# Substitutions in a nanobody against a plant oxidoreductase

The target is an NADP-dependent oxidoreductase domain-containing protein from Mesangiospermae.

Target sequence: ALYQSEEPLGAAIADALRAGAIRSRDELFITSKLWCSDAHPHLVLSALQKTLRNLQLEYLDLYLVHWPVSTRPGKYELPPAKEDLLPIDMSEVWRAMEECHALGLTKSIGVSNLSSKKLETLLSVAKIPPAVNQVEVNPLWQQQKLREFCVAKGIQVCAYSPLGAKGTHWGQNWVMDCGVLKEIAAAKGKTLAQICLRWVYEQGDCVLVKSFNEERMVENLDILDWELSDEDKHKIGQIPQRKGFPGYDFVSDDGPYKSTEELWDGEIK

Starting nanobody, numbered sequentially along the chain: QVQLVETGGGLVQPGGSLRLSCTASGFILNSHLMTWYRQAPGKQRELVAVINIITGRQNYTDSVRGRFTISRDNTKNMVYLQMNSLKPEDTAVYYCNVTIPSSWGQGTQVTVSS

Backbone model:
């Protein structure tokens, strides 16, 4: 479940610090996300404090509003029940996020799964602009327009699912089955994962691993010593686009979003 | 920890030029964007220019487009803001920023006055 992995991770971090495997907390970049049932102004601070207790940390490096939707407080099942979906008071939720930042509980605050339109609305009321918008980015859902909007506003795009969706309700991983990517990987003597992660890096997007910073992942996967050719980039740019995470769990006739079109404000193709 | 130091501010006449520098120390691979902001007295801090240090792509607020140029030197972990054709309304404290984790320098004063 969303928060249940926090206690084991916290214990591992504490052990690594005690054993000297990590010299100080400053070496780590730790992120977490505010779940929808806590996306209410009066619940944000306590949710972050619980996360910090579970992680045995005094601060996060980055805290994100997980989705632009709320659910009934106290409900943590995944997926959320359709009848529990509520409209988010983003202005007041963000004010609570800004308070958490001012208290020193998180060094940066950001969002996830926001369209350009939702970001524009948030920016109109934010005293601290979101540092990050974490969205799906991979060669099959490249997000050029959203990236351009975010860069222009000083918002870092961070990719989730850079290797594509696993076989859930769409039945297959389109990235892993992509012939263009397989050909490029073979020609360069690289893995498919290396091709995808290098491509995300070359877009200027970051990859946030829940418990790691991008630097350690990038170094460990050996994606810094080579590059995609102009021909490779052209071929990748021609891949038919298909969003792997449309957000069906947050759509209902009775909820705040009646379609994925409404959730993404048309940025779903 | 990322630490940012701005230099290059000063007093200049209208129409003049200044070059601001931002030196980043510490590890910055977690942030791919470096941004210049400015804050005039009594006003909100506003974005001036942004550069993605991985791709070199840049953007500017409309009031400075064509007059200011942001650039980078990744080998020195530096970002520059070349400011040409300066106007009195450009008078402000200029801040360098990285986005994740959010870090700000102390700022450098730019004053455009005859």
């Amino acid at each position: 479940a969303l928060y249940q992995s926090e206690e084991p991770l916290g214990a591992a971090i504490a052990d690594a610090l005690r054993a000297g495997a990590i010299r100080s907390r400053d070496e780590l970049f730790i992120t977490s996300k505010l779940w929808c049932s806590d996306a209410h102004p009066h619940l944000v601070l306590s949710a972050l404090q619980k996360t910090l207790r579970n992680l045995q940390l005094e601060y996060l490096d980055l805290y994100l509003v997980h989705w632009p939707v709320s659910t009934r407080p106290g409900k943590y099942e995944l997926p959320p029940a359709k009848e529990d979906l509520l409209p988010i008071d983003m202005s007041e939720v963000w004010r609570a996020m800004e308070e958490c930042h001012a208290l020193g509980l998180t060094k940066s605050i950001g969002v996830s799964n926001l369209s350009s339109k939702k970001l524009e609305t948030l920016l109109s009321v934010a005293k601290i602009p979101p540092a990050v918008n974490q969205v799906e980015v991979n060669p099959l859902w490249q997000q050029q327009k959203l990236r351009e909007f975010c860069v222009a506003k000083g918002i870092q795009v961070c990719a989730y699912s850079p290797l594509g969706a696993k076989g859930t309700h769409w039945g297959q991983n389109w990235v892993m089955d992509c012939g263009v990517l397989k050909e490029i990987a073979a020609a360069k003597g690289k893995t498919l994962a290396q091709i995808c992660l290098r491509w995300v890096y070359e877009q200027g997007d970051c990859v946030l691993v829940k418990s790691f910073n991008e630097e350690r992942m990038v170094e460990n996967l050996d994606i810094l010593d080579w590059e995609l050719s102009d021909e490779d980039k052209h071929k990748i740019g021609q891949i038919p686009q298909r969003k792997g995470f449309p957000g069906y769990d947050f759509v209902s006739d009775d909820g705040p979003y009646k379609s994925t079109e409404e959730l993404w404000d048309g940025e779903i193709k | 920890q990322v630490q940012l130091v701005e230099t290059g501010g000063g007093l200049v006449q209208p129409g003049g030029s200044l070059r601001l520098s931002c030196t980043a120390s510490g590890f910055i691979l977690n942030s791919h964007l470096m941004t210049w902001y400015r804050q005039a007295p009594g006003k909100q801090r506003e974005l001036v220019a942004v550069i993605n240090i991985i791709t070199g792509r840049q953007n500017y607020t409309d009031s400075v487009r064509g007059r200011f140029t942001i650039s980078r030197d990744n080998t020195k972990n530096m970002v520059y803001l070349q400011m040409n054709s300066l106007k009195p309304e450009d008078t402000a404290v200029y801040y360098c920023n990285v986005t994740i984790p959010s870090s700000w320098g102390q700022g450098t004063q730019v004053t455009v006055s005859s």

All structures here, and all judgments of whether binding rises, falls or holds, are computed rather than measured.

1. Q: The binder's His32, in CDR1, lies against the target's Gln156, Gly204 and Cys206. What's the verdict on H32R? A: Favorable: predicted binding is stronger, and this becomes the baseline, the design that later substitutions build on. Arg32 gives up histidine's hydrogen bonds to target Glu214 and the Gly204 backbone, keeps those to Gln156 and the Asp205 backbone, and adds packing against Asp205. A long, positive side chain may suit this acidic loop.

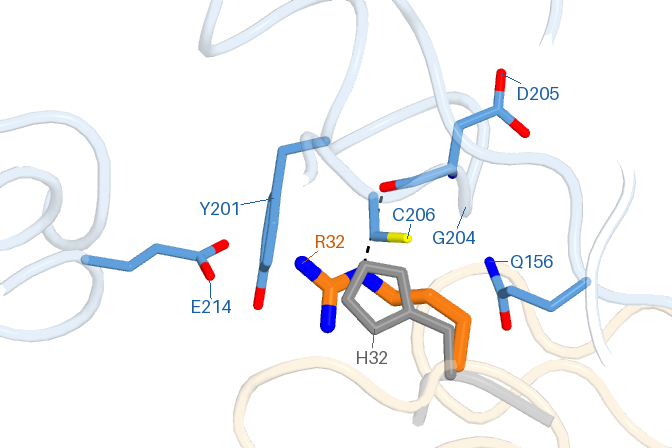
H32R, with the old side chain gray, the new one orange, and target residues including Gln156, Asp205 and Glu214 blue. These views use one predicted model apiece and draw its polar contacts as dashes; the discussion ignores those that don't recur across predictions.

2. Q: Ile100, in the binder's CDR3, touches target Phe29, Val132 and Gln156. Does I100F enhance binding? A: No, it reduces predicted binding, so Ile100 stays. The ring also reaches target Leu62 and Leu208, but the binder's neighboring Pro101 loses touch with target Lys107. Despite its extra contacts, phenylalanine may be too bulky to sit comfortably here.

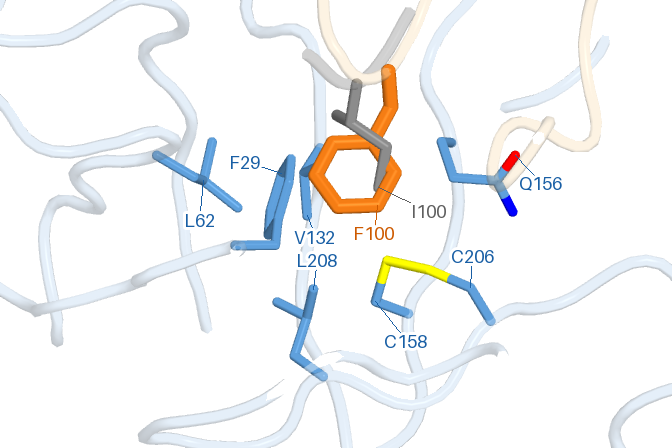
I100F among target Phe29, Leu62, Val132, Gln156 and Leu208.

3. Q: In the binder, Ile28 has no steady partner, Asn30 touches target Phe29, and Thr55 rests on target Gln203. Does a variant with I28H, N30L and T55S hold on more tightly? A: Seemingly yes, by prediction, and all three join the baseline. His28 and Leu30 both meet Phe29, and the Leu30 backbone hydrogen-bonds to target Gln156, while Ser55 only grazes the surface. Better coverage of the aromatic ring is a plausible reason, though no single substitution can take the credit.

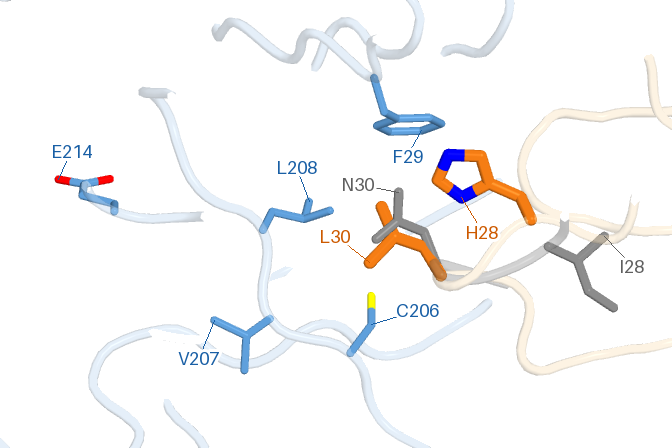
N30L and I28H with target Phe29, Cys206 and Leu208.

4. Q: The binder's Leu33, in CDR1, nestles against target Val151, Gly154, Ile155 and Gln156. What is the expected outcome of L33R? A: Probably greatly diminished binding, so the baseline stands. Arg33 forms a salt bridge with target Asp205 and hydrogen-bonds to the nearby backbone, but leaves Gly154, Ile155 and Gln156 and approaches the target's positive Arg147. The binder's Arg32 also loses its hold on Gln156. Lost packing and charge repulsion likely outweigh the new polar contacts.

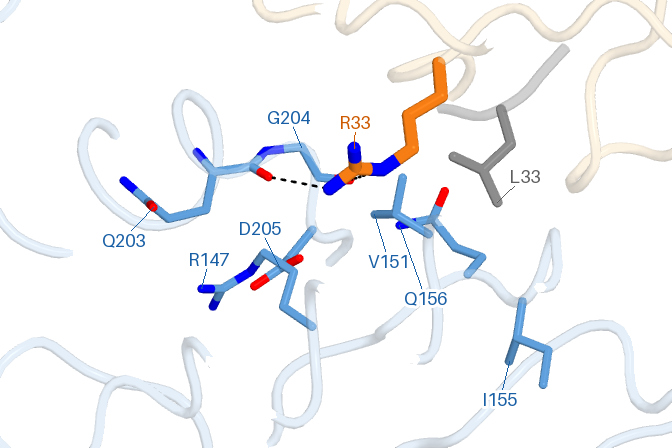
L33R with target Arg147, Val151, Gln156 and Asp205.

5. Q: Ser31, in the binder's CDR1, only brushes target Gln156. Would S31A make the binder better? A: Probably, yes: computed binding improves, and Ala31 enters the baseline. Alanine makes no lasting target contact, although the binder's Pro101 regains contact with target Phe29. The local contacts don't explain the gain, which may come indirectly through the shape of the loop.

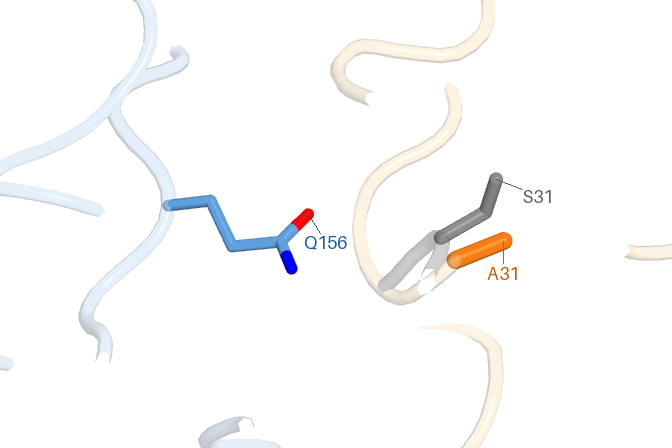
S31A beside target Gln156.

6. Q: The binder's Thr99, in CDR3, leans on target Ala131. Does T99I cost us anything? A: No cost; predicted binding holds, but without a gain the baseline keeps threonine. Isoleucine touches the same alanine, while elsewhere the binder's Leu33 loses contact with target Val151. The threonine hydroxyl appears dispensable, and the more hydrophobic replacement finds no new partner.

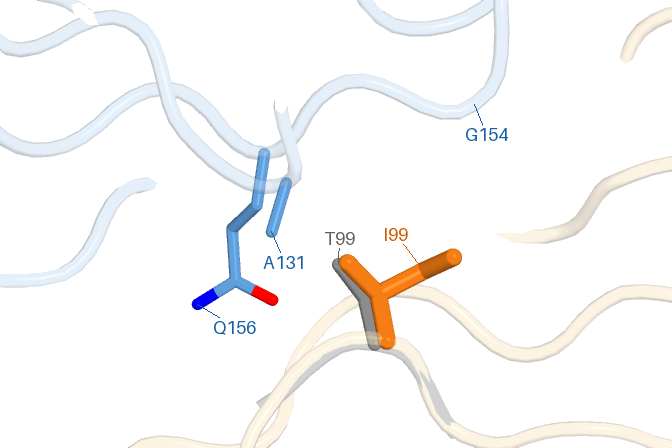
T99I with target Ala131, Gly154 and Gln156.

7. Q: The binder's Leu30 touches target Phe29 and Leu208, its Arg32 lies along the target loop around Asp205, and its Ile100 meets target Phe29, Val132 and Gln156. What's the verdict on L30M, R32S and I100L together? A: Unfavorable: modelled binding is weaker, and none is kept. Met30 loses the backbone hydrogen bond to Gln156, and Leu100 trades Gln156 for target Leu62. Ser32 hydrogen-bonds to Gln156 and the target's Gly204 backbone but lacks arginine's broad packing. Any of these losses could contribute.

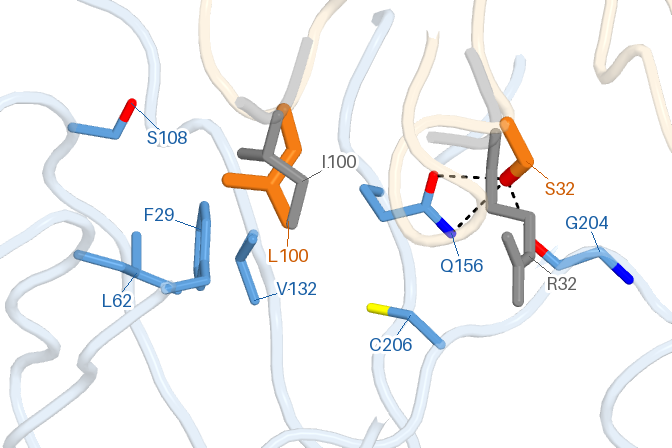
I100L and R32S with target Phe29, Leu62, Val132, Gln156 and Gly204.

8. Q: The binder's Leu30 pairs its packing against target Phe29 and Leu208 with a backbone hydrogen bond to Gln156. Does L30Y enhance binding? A: No, predicted binding is essentially unaltered, and leucine stays. Tyrosine preserves those interactions, touches target Cys206 and hydrogen-bonds to the backbone of target Val209. There seems to be room for a ring, but the new bond may only repay the cost of taking the hydroxyl out of water.

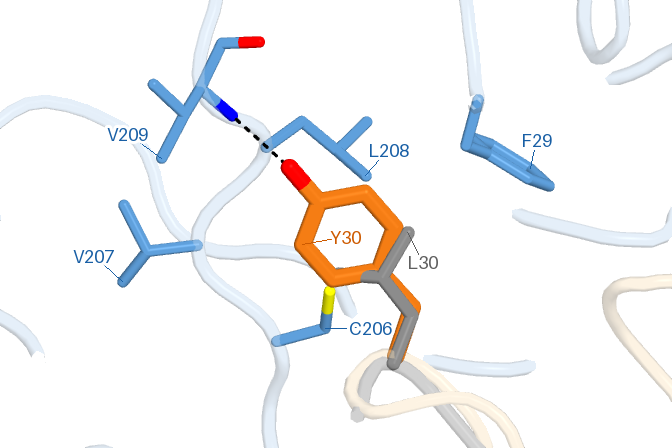
L30Y with target Phe29, Cys206, Leu208 and Val209.

9. Q: The binder's Leu33 spans the target's helical Val151 and the stretch from Gly154 to Gln156. Does the L33W variant hold on more tightly? A: Seemingly not; its modelled grip loosens sharply, and Leu33 remains. Tryptophan still touches Val151 and Gln156 but loses Gly154 and Ile155, as arginine does. Both larger replacements fare badly, which suggests that this site depends on leucine's size and shape as well as its hydrophobicity.

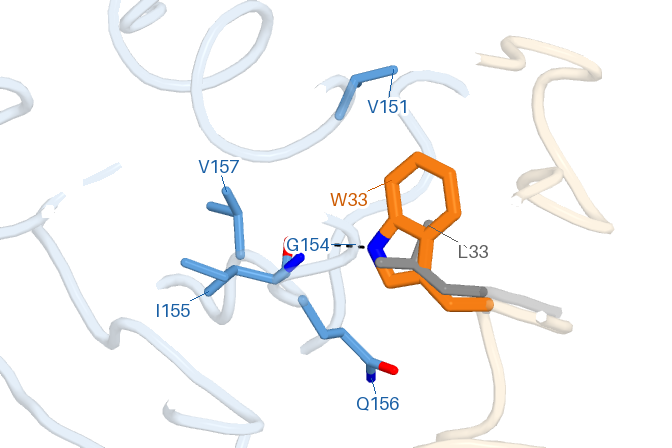
L33W with target Val151, Gly154, Ile155 and Gln156.

10. Q: Arg57, in the binder's CDR2, rests against target Val151. What is the expected outcome of R57K? A: Probably unchanged binding, so the baseline retains arginine. Lysine only skims Val151, and the binder's Leu33 also slips off that residue. Keeping the positive charge may be enough, or this position may simply contribute little.

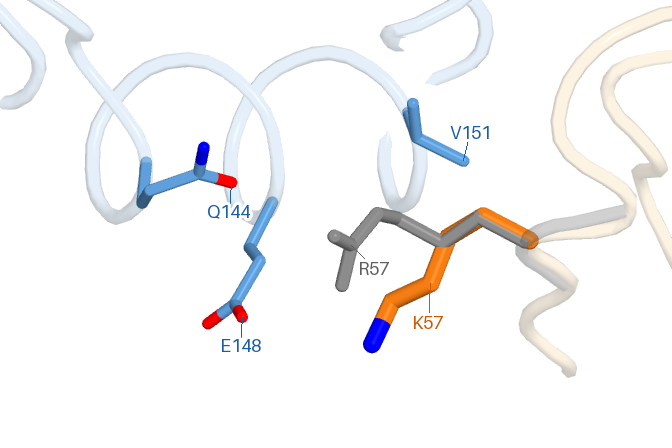
R57K with target Gln144, Glu148 and Val151.

11. Q: The binder's Ile100 still contacts target Phe29, Val132 and Gln156, now in a baseline carrying His28, Leu30, Ala31 and Ser55. Would I100F make this binder better? A: Probably not; predicted binding looks worse, and isoleucine is retained. Phenylalanine keeps the old partners and adds target Leu62, Ser108, Ala131 and Leu208. The contacts alone don't explain the drop, but seeing it in both backgrounds suggests an awkward fit for the ring.

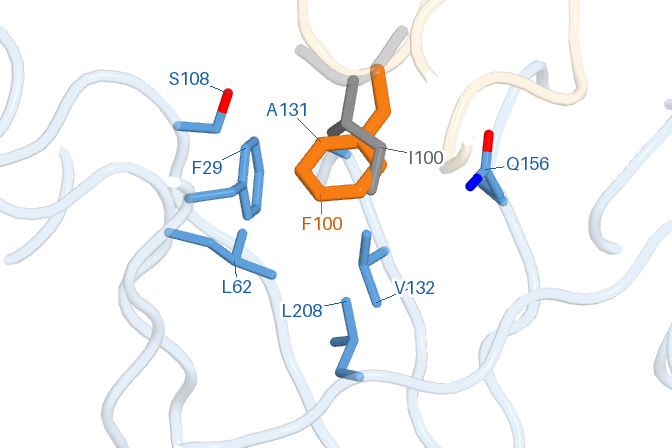
I100F with target Phe29, Leu62, Ser108, Ala131, Val132 and Leu208.

12. Q: The binder's Ile54 sits on target Tyr201, its Thr99 on target Ala131, and its Ile100 on the patch around target Phe29. Do I54M, T99H and I100H together cost us anything? A: Yes, a great deal of predicted binding is lost, and the baseline is unchanged. The variant has no reliably modelled position on the target, so its contacts can't be read. A polar ring at position 100 may suit that largely hydrophobic patch poorly, but the three effects can't be separated.

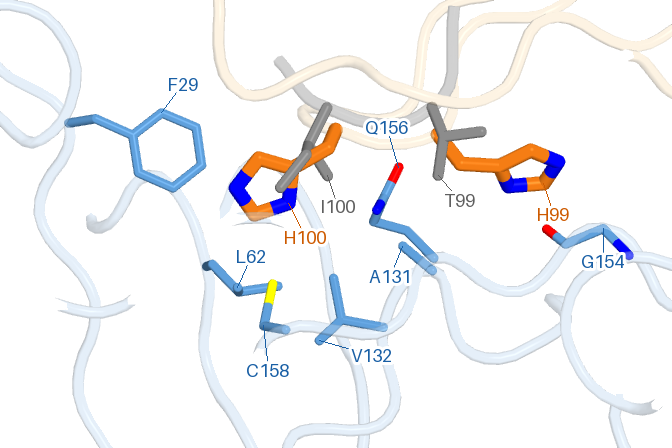
I100H and T99H with target Phe29, Ala131, Val132 and Gln156.

13. Q: With the binder's Ile100 against target Phe29, Val132 and Gln156, what's the verdict on I100L alone? A: Indifferent: no real change is predicted, and Ile100 stays. Leucine touches the same residues, so a similarly sized aliphatic side chain seems sufficient. This hints that the loss in variant 7 comes from L30M, R32S or the combination of substitutions.

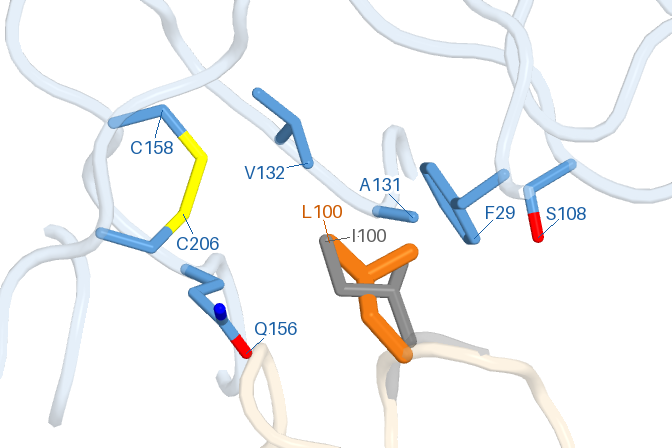
I100L with target Phe29, Val132 and Gln156.

14. Q: The binder's Val50 touches target Val151, its Ser55 grazes target Glu202, Gln203 and Gly204, and its Thr99 meets target Ala131. Does combining V50L, S55D and T99E enhance binding? A: No, it greatly reduces predicted binding, and none is adopted. Those contacts persist and the Glu99 backbone gains a hydrogen bond to target Ser108, but the binder's Asn52 loses its packing against Gly204. Such modest shifts hardly explain the drop. The added negative charges may be costly, perhaps with Asp55 near Glu202, though no substitution is tested alone.

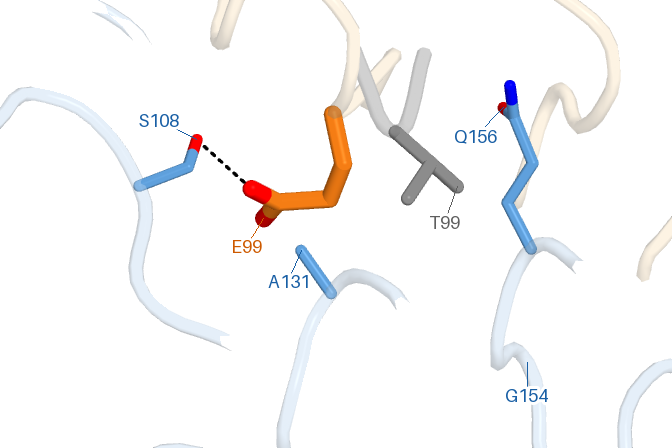
T99E with target Ser108, Ala131, Gly154 and Gln156.

The best design overall is variant 5, which carries I28H, N30L, S31A, H32R and T55S. It is predicted to bind far better than the starting nanobody, with a confidently modelled interface.

Final sequence: QVQLVETGGGLVQPGGSLRLSCTASGFHLLARLMTWYRQAPGKQRELVAVINIISGRQNYTDSVRGRFTISRDNTKNMVYLQMNSLKPEDTAVYYCNVTIPSSWGQGTQVTVSS

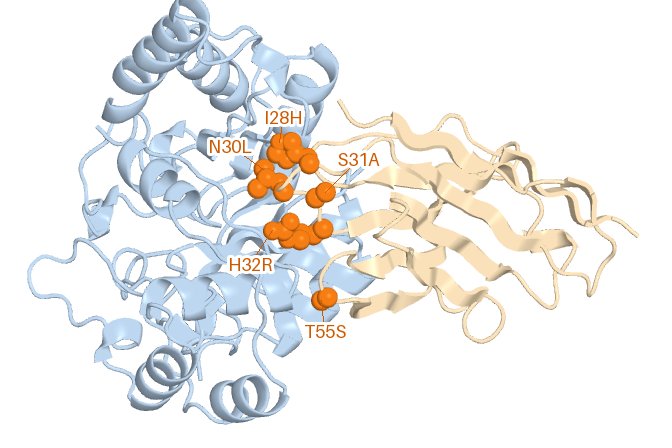
The whole final complex, with the target pale blue, the binder pale orange, and side chains that differ from the start as orange spheres.

The predictions favor a binder that covers the target's Phe29 with hydrophobic side chains and fits closely around its Gln156. At binder position 100, that means isoleucine or leucine, with Pro101 alongside. Position 30 accepts leucine or tyrosine, both of which keep the backbone hydrogen bond to Gln156. Position 33 favors leucine, which reaches target Gly154 and Ile155.

Along the target's loop from Gly204 to Cys206, the predictions prefer arginine to histidine at binder position 32, and alanine to serine next door at 31. The binder's Asn52 and Ile54 add contacts with target Gly204 and Tyr201, although neither is tested alone. Positions 57 and 99 tolerate lysine and isoleucine, respectively, without benefit.

The predictions argue against arginine or tryptophan at 33 and phenylalanine at 100, as well as the combined substitutions of variants 7, 12 and 14. On this surface, they appear to reward a side chain that fits its site over one that merely touches more of the target.